Interviewer: The target is a transcriptional regulator from Thiotrichaceae, with this sequence: MRTLTISLMDSQSAMRDMRQSAIRAWKTGEYQDEALTYATPAQLFKVFTLERWEIIACLQQQAKPISLLELSRLLGVSTQHLQEDLDVLLAEGVVERNANGISTPYAAIHTDFTLKKAA

The starting antibody Fv, numbered sequentially along each chain, is: VH: QVQLQQSGAEVKKPGESLKISCKGSGYDFTDYFIGWVRQMPGKGLEWMGIIHPGESDARYSPSFQGQVTISADKSISTAYMQWSSLKASDTAMYYCARTIIFVAIGNRFKFSPNLGIWGQGTMVTVSS VL: DIQMTQSPSTLSASVGDRVTITCRASQSIYKNLAWYQQKPGKAPKLLIYQGTILQSGVPSRFSGSESGTEFTLTISSLQPDDFATYYCQQDFKVPLTFGQGTKLEIK

The predicted pose of the binder on its target:
Amino acid sequence: MRTLTISLMDSQSAMRDMRQSAIRAWKTGEYQDEALTYATPAQLFKVFTLERWEIIACLQQQAKPISLLELSRLLGVSTQHLQEDLDVLLAEGVVERNANGISTPYAAIHTDFTLKKAA
Amino acid sequence: QVQLQQSGAEVKKPGESLKISCKGSGYDFTDYFIGWVRQMPGKGLEWMGIIHPGESDARYSPSFQGQVTISADKSISTAYMQWSSLKASDTAMYYCARTIIFVAIGNRFKFSPNLGIWGQGTMVTVSS
Amino acid sequence: DIQMTQSPSTLSASVGDRVTITCRASQSIYKNLAWYQQKPGKAPKLLIYQGTILQSGVPSRFSGSESGTEFTLTISSLQPDDFATYYCQQDFKVPLTFGQGTKLEIK
Repeated sequence: MRTLTISLMDSQSAMRDMRQSAIRAWKTGEYQDEALTYATPAQLFKVFTLERWEIIACLQQQAKPISLLELSRLLGVSTQHLQEDLDVLLAEGVVERNANGISTPYAAIHTDFTLKKAA
Repeated sequence: QVQLQQSGAEVKKPGESLKISCKGSGYDFTDYFIGWVRQMPGKGLEWMGIIHPGESDARYSPSFQGQVTISADKSISTAYMQWSSLKASDTAMYYCARTIIFVAIGNRFKFSPNLGIWGQGTMVTVSS
Repeated sequence: DIQMTQSPSTLSASVGDRVTITCRASQSIYKNLAWYQQKPGKAPKLLIYQGTILQSGVPSRFSGSESGTEFTLTISSLQPDDFATYYCQQDFKVPLTFGQGTKLEIK
């Protein structure tokens, strides 16, 4: 089971968090979770729109990879618009596409962030 | 330029202690791990262990646990390997290497402790 | 521990040949595999990481591929500078483990 963590962090905080996560992985010997980090909410929400979360959720419910046409039917969205969203998700690595079809490699996606006023 | 400079070759007798060094330059030493690799004469590579210099937290391969001590002094950007009592079987080339802690693909970060930058090696010879 | 088994142990080839070296993991390691080149008397050099990604400064004739737990390093047209020993290494789980190496020799 693979888990992806999506968070808001400035670059220095992201490096510190990744270092601490690496230390935990070395101490336990367990697989290290993957992360996507964005500096601002605008950057995050440009990628993870409402429609794109629906695509991810739909793919997580599938037992095996499915075709673009099948995904279009499940979501009620034209294949043209769907492909535009998939291109973004493919570029970020949140979904995959190969000869077997479209899928997400992540059984769980964890999002955790806080908007804080600047210190 | 990113570099790892290791201390010079050592010729020792069994039972002697030894501390060899690996100095990093051209980068923030505490942002990366330092791994150690042994290569016995004519043999392949063996991963010995790794340290996070910022935390001074070391982790060892089971084969080397208790055989060596890995440490770091972040104030001088240097990692160390020590033996309290050398054996003839410790004769080998010892490399330090900086890991690429995370692979960045766009905004994705994935832990990947491959050994991207290597020191030149320290030859340790232990003989009577 | 995750065992990495390389084949062949020794490979003889001529300049211009296409060569492949394989590495098999004893369990799934996803894409967490690196390839190193080592010439006599020199430190190893990272060629490929994450199974398929070419390290900066490595010639494009080197490539990596994967299928399940089997990983392949390919040199598309062998050059004189490529005669060396090659190692794979998994970086998925501690302890990190190397394959036993493949010595690529001139025929």

Designer: Every structure and binding outcome here is a computed prediction, not a measurement.

Interviewer: With H: and L: marking the binder's heavy and light chains, and target residues unprefixed, is H:Phe33→Ala/H:Phe102→Pro expected to keep, gain or lose binding?

Designer: It is likely to lose binding. Aromatic rings disappear from CDR-H1 and CDR-H3, and proline restricts the backbone. The starting design, our parent, has no reliable pose, nor does this variant, so contacts cannot explain the loss.

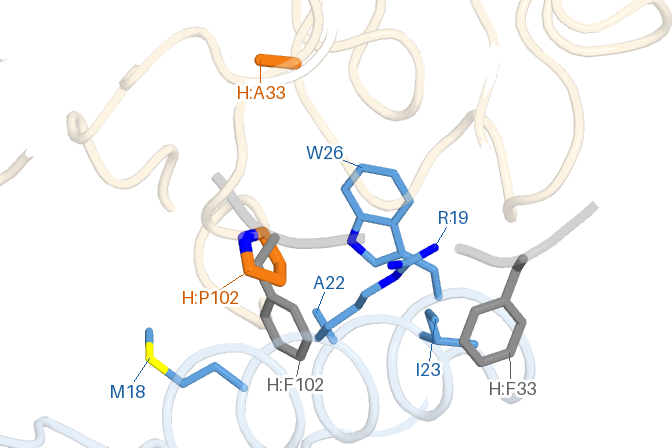
H:Phe33→Ala/H:Phe102→Pro near Met18, Arg19, Ile23 and Trp26, with old side chains gray, new ones orange and target residues blue. The close-ups each come from a single predicted structure, whose polar contacts are dashed; a bond that most other predictions lack is treated as absent in the text.

Interviewer: Would H:Glu55→Ile compromise the binder's hold?

Designer: Yes, it probably would. An acidic CDR-H2 side chain becomes a branched hydrocarbon. The charge may be useful there, though the placement is too uncertain to identify a partner.

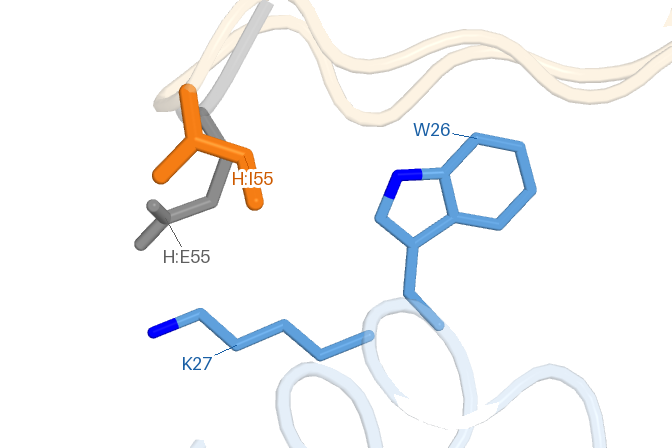
H:Glu55→Ile near Trp26 and Lys27, with the parent laid onto the new pose.

Interviewer: Does H:Phe102→Glu/H:Phe111→Leu leave affinity intact?

Designer: No, predicted affinity drops. CDR-H3 trades two rings for a charge and a smaller hydrophobe. Lost nonpolar surface could be the cost, but there is no dependable pose to confirm it.

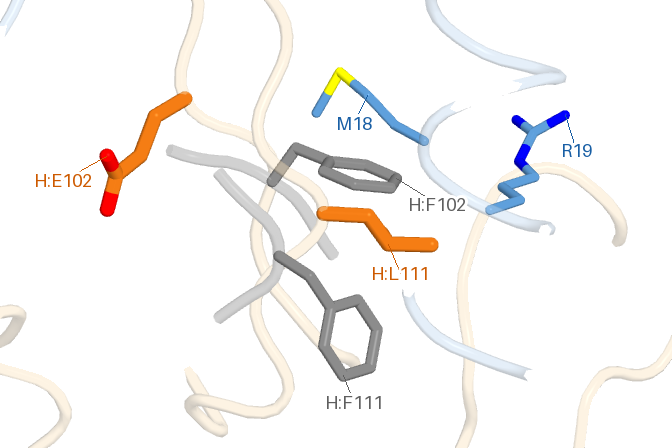
H:Phe102→Glu/H:Phe111→Leu with Met18 and Arg19, the parent overlaid on the new pose.

Interviewer: Tell me what H:Phe102→Gly/H:Asn107→Arg/H:Lys110→Arg does to affinity.

Designer: It lowers it, in the prediction. Glycine can loosen CDR-H3, and H:Arg107 adds positive charge, while position 110 keeps its own. The binding geometry stays unresolved, and no single change can be blamed.

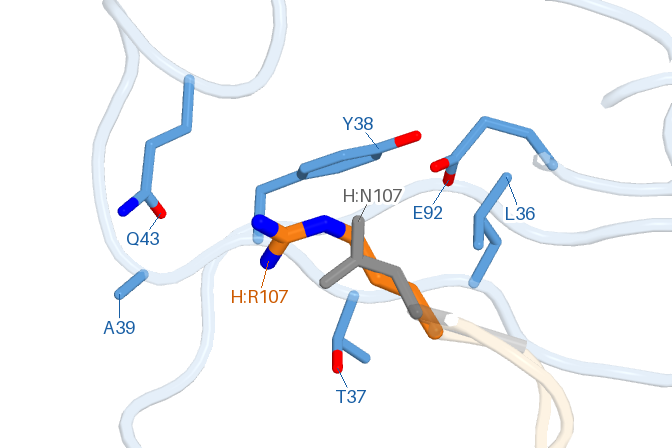
H:Asn107→Arg near Leu36, Thr37, Tyr38 and Glu92.

Interviewer: What happens to binding with H:Phe33→Met/H:Lys110→Pro?

Designer: It probably deteriorates. A flexible chain replaces the CDR-H1 ring, and proline removes both a charge and a backbone hydrogen-bond donor from CDR-H3. Either might matter, but the contacts are too uncertain to say.

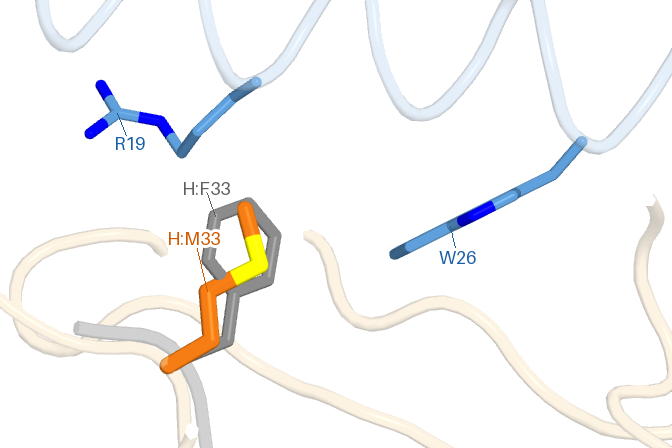
H:Phe33→Met near Arg19 and Trp26, with the parent superposed on the new pose.

Interviewer: Should H:His52→Leu/H:Glu55→Ile/H:Phe102→Asp keep, gain or lose binding?

Designer: It is likely to lose it. CDR-H2 becomes greasier and CDR-H3 more acidic, still without a trustworthy pose. H:Glu55→Ile is unfavorable alone, so it may contribute here.

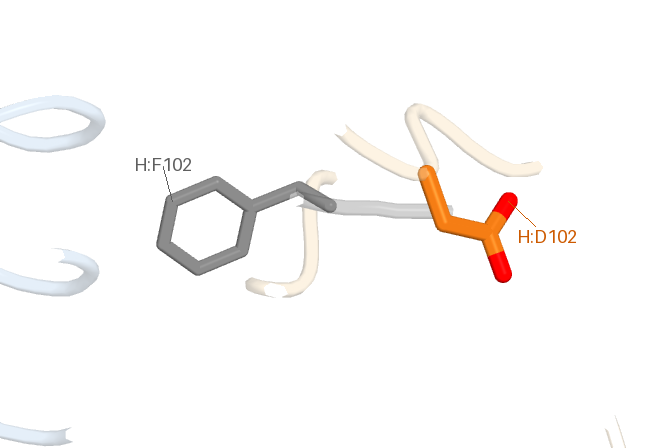
H:Phe102→Asp, with the parent laid onto the new pose and no target residue near enough to draw.

Interviewer: Would H:Asn107→Tyr/H:Phe109→Trp/H:Pro113→Ser weaken the hold?

Designer: Yes, that is likely. CDR-H3 gains aromatic bulk and loses a rigid proline. Larger rings do not settle the binder into a clear position here, and the cause of the loss remains open.

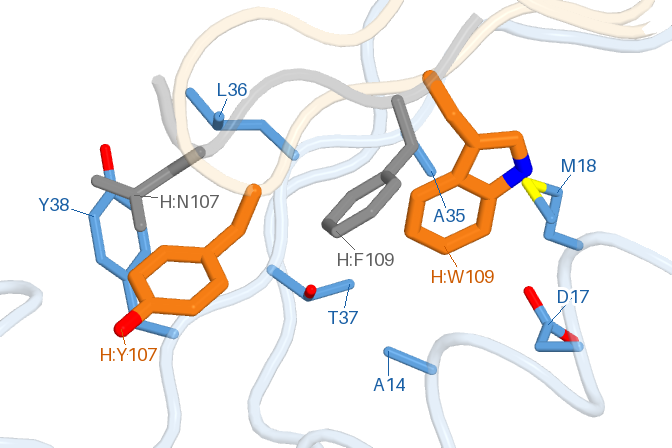
H:Asn107→Tyr/H:Phe109→Trp near Ala14, Met18, Ala35 and Tyr38.

Interviewer: Is affinity intact after H:Phe102→Ala/H:Phe109→Tyr?

Designer: Yes, it is predicted to be about the same, and the parent stays. One CDR-H3 ring shrinks to a methyl group and another gains a hydroxyl. Both could be neutral, or they could cancel; the uncertain pose cannot tell us.

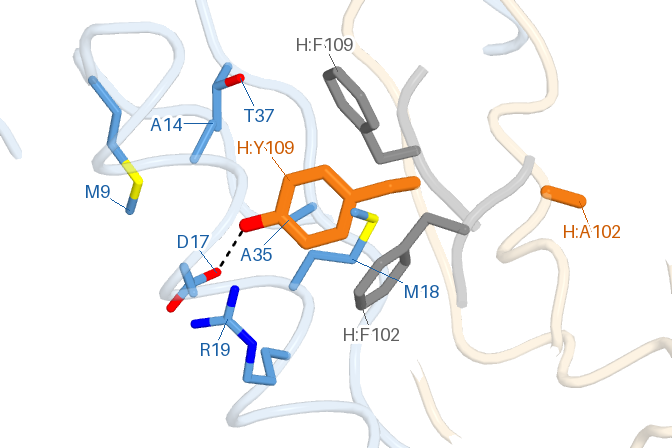
H:Phe102→Ala/H:Phe109→Tyr near Ala14, Asp17, Met18 and Arg19.

Interviewer: What does H:Ile50→Lys/H:Phe102→Ser do to affinity?

Designer: It is expected to lower it. Hydrophobic residues in CDR-H2 and CDR-H3 become charged and polar, respectively. Such groups are costly to bury, though without a credible pose that is only a possibility.

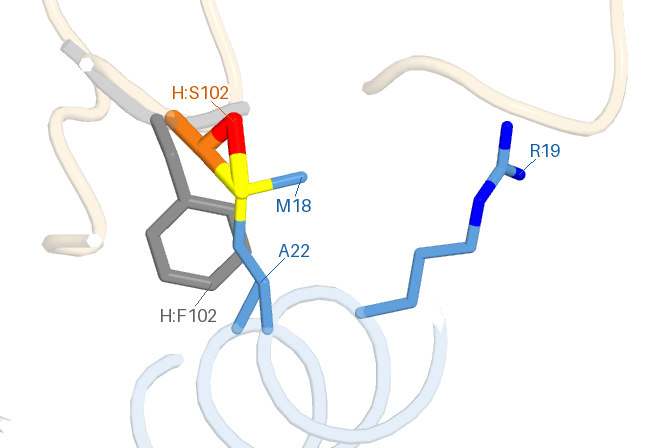
H:Phe102→Ser near Met18, Arg19 and Ala22.

Interviewer: How does binding fare with H:Ile50→Arg/L:Lys93→Tyr?

Designer: It probably deteriorates, with no reliable contacts to explain why. Both variants with a positive charge at heavy position 50 do worse, but each has a companion change, here a tyrosine replacing lysine in CDR-L3.

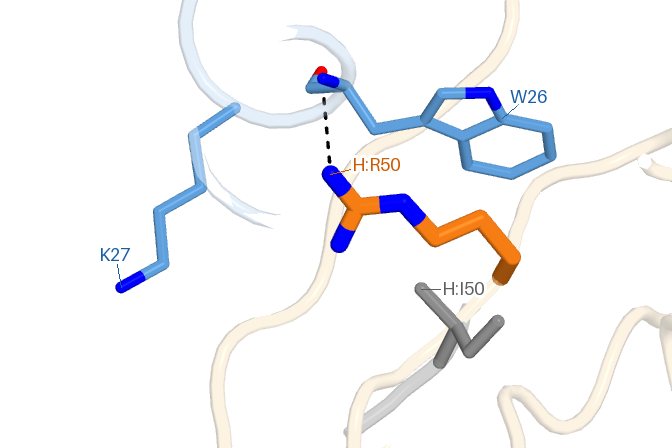
H:Ile50→Arg near Trp26 and Lys27.

Interviewer: Is H:Arg108→Leu expected to keep, gain or lose binding?

Designer: It is likely to gain, by a large margin, and it becomes the parent. With arginine there is no dependable pose; with leucine, this CDR-H3 position rests against Leu36, on a target strand, and Gly93. I infer that a compact hydrocarbon suits this nonpolar spot better than a long, charged side chain that must shed water to fit.

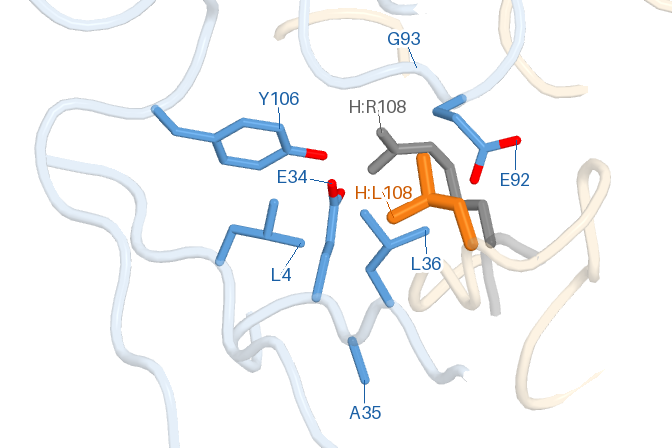
H:Arg108→Leu near Glu34, Leu36, Gly93 and Tyr106.

Interviewer: Would adding H:His52→Tyr/H:Ile101→Leu compromise that parent's hold?

Designer: Unlikely; the hold probably tightens, and both changes carry forward. In CDR-H2, H:Tyr52 lies against Ile23, as histidine does. In CDR-H3, H:Leu101 keeps the contact with Ala22 and also reaches Trp26 on the target helix. Leucine branches farther from the backbone than isoleucine, which may help it fit, though neither change can take sole credit. The gain comes despite H:Leu108 losing touch with Gly93, and H:Phe111 with Ala22.

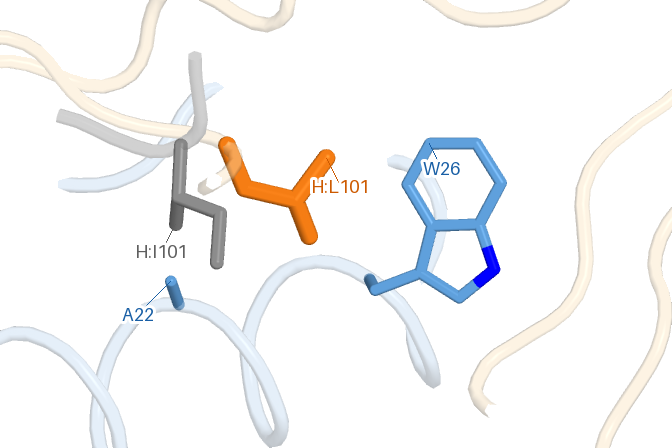
H:Ile101→Leu beside Ala22 and Trp26.

Interviewer: Does H:Phe102→Met leave affinity intact?

Designer: No, modelled affinity drops, so phenylalanine stays. Its ring covers Met15, Met18 and Arg19 on the helix. Methionine keeps Met18 and picks up Ala22, but gives up Met15 and Arg19. In this parent, a broad, rigid ring seems to fit that surface better than a flexible chain, although both are hydrophobic.

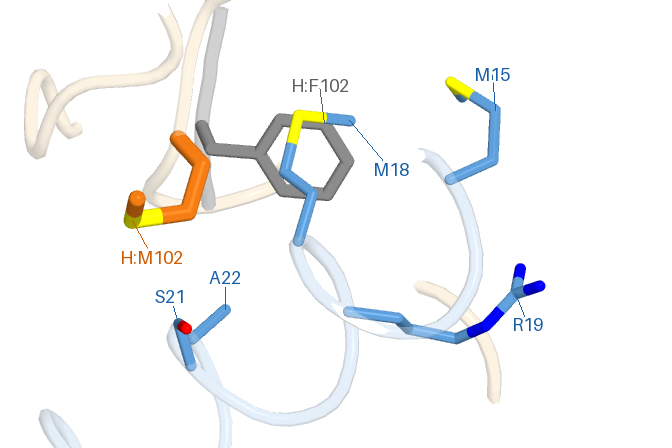
H:Phe102→Met among Met15, Met18, Arg19 and Ala22.

Interviewer: Tell me what H:Leu108→Arg/L:Tyr30→Asn does to affinity.

Designer: It lowers predicted affinity, and the parent is kept. H:Arg108 still touches Leu36 and adds a salt bridge to Glu34 and a hydrogen bond to Tyr106, but it also sits close to the positive Arg2. Repulsion and the cost of shedding water may outweigh those new bonds. In CDR-L1, L:Asn30 contacts Arg2 as tyrosine does, with less surface to offer. Either change could hurt, though the earlier single change at 108 points toward arginine.

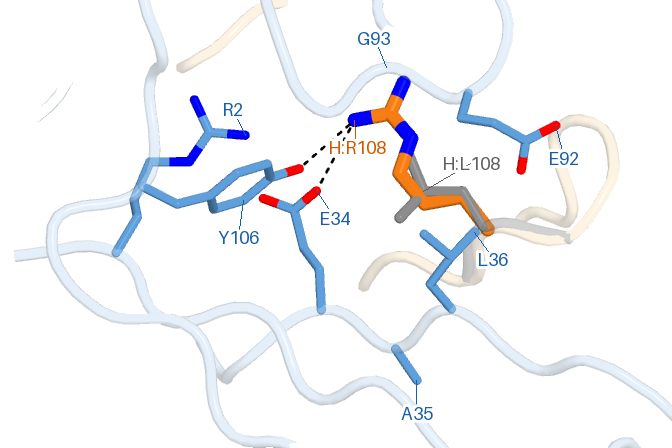
H:Leu108→Arg near Arg2, Glu34, Leu36 and Tyr106.

Interviewer: What happens when the binder carries H:Asp31→Phe/H:Ile50→Thr/H:Asp57→Ser?

Designer: Binding probably improves, and all three changes are kept. In CDR-H1, H:Phe31 lies against Arg19, as aspartate does, and gains a hydrogen bond to it through the binder's backbone. The backbone of H:Thr30 now bonds to Arg19 too, while H:Tyr52 both bonds to it and presses against it. In CDR-H2, H:Thr50 retains the Trp26 contact, and position 57 only grazes Lys27 before and after.

A closer fit around Arg19 is a plausible explanation, though the changes are not separated. Arginine offers a long stem and a flat end to pack against, and backbone oxygens can accept its hydrogen bonds, so its partner need not be an acid.

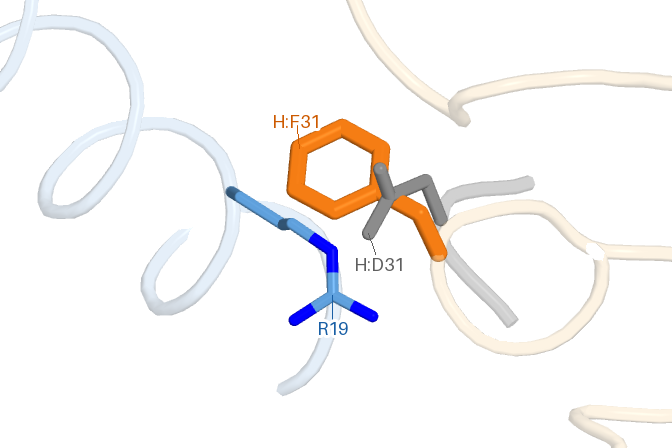
H:Asp31→Phe beside Arg19.

Interviewer: Which design comes out best overall?

Designer: The one carrying H:Asp31→Phe/H:Ile50→Thr/H:His52→Tyr/H:Asp57→Ser/H:Ile101→Leu/H:Arg108→Leu. It is predicted to bind far better than the start, with moderate confidence in its interface. Its sequence is: VH: QVQLQQSGAEVKKPGESLKISCKGSGYDFTFYFIGWVRQMPGKGLEWMGTIYPGESSARYSPSFQGQVTISADKSISTAYMQWSSLKASDTAMYYCARTILFVAIGNLFKFSPNLGIWGQGTMVTVSS VL: DIQMTQSPSTLSASVGDRVTITCRASQSIYKNLAWYQQKPGKAPKLLIYQGTILQSGVPSRFSGSESGTEFTLTISSLQPDDFATYYCQQDFKVPLTFGQGTKLEIK

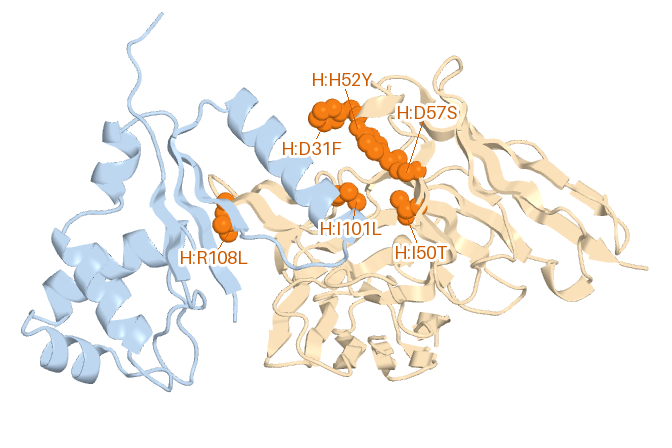
The whole final complex, with the target pale blue, the binder pale orange and side chains that differ from the start as orange spheres.

Interviewer: What does this target want from a binder?

Designer: The predictions favor mostly nonpolar cover along its helix. H:Phe109 meets Ala14 and Met18, and H:Phe102 spans Met15, Met18, Arg19 and Ala22. H:Phe33 and H:Leu101 cover Ile23 and Trp26, with H:Thr50, H:Arg59, H:Phe111 and L:Val94 also gathered around that tryptophan. On the strand, they favor a compact hydrophobe, H:Leu108, against Leu36, the clearest gain from a single change. Its neighbors H:Asn107 and H:Phe109 pair backbone to backbone with Thr37 and Ala35.

Polar contacts complete the modelled fit. Arg19 bonds to H:Tyr52 and the CDR-H1 backbone, Glu92 bonds to H:Asn107, and Lys27 forms a salt bridge with H:Glu55, which may be why isoleucine does worse there.

The predictions argue against arginine at heavy position 108, near Arg2, against replacing the acid at 55 with isoleucine, and against methionine for the ring at 102. Most other replacements at 102 also fare worse, as do positive charges at 50 and loss of the ring at 33, but those warnings are weaker because they come from combined changes with uncertain poses.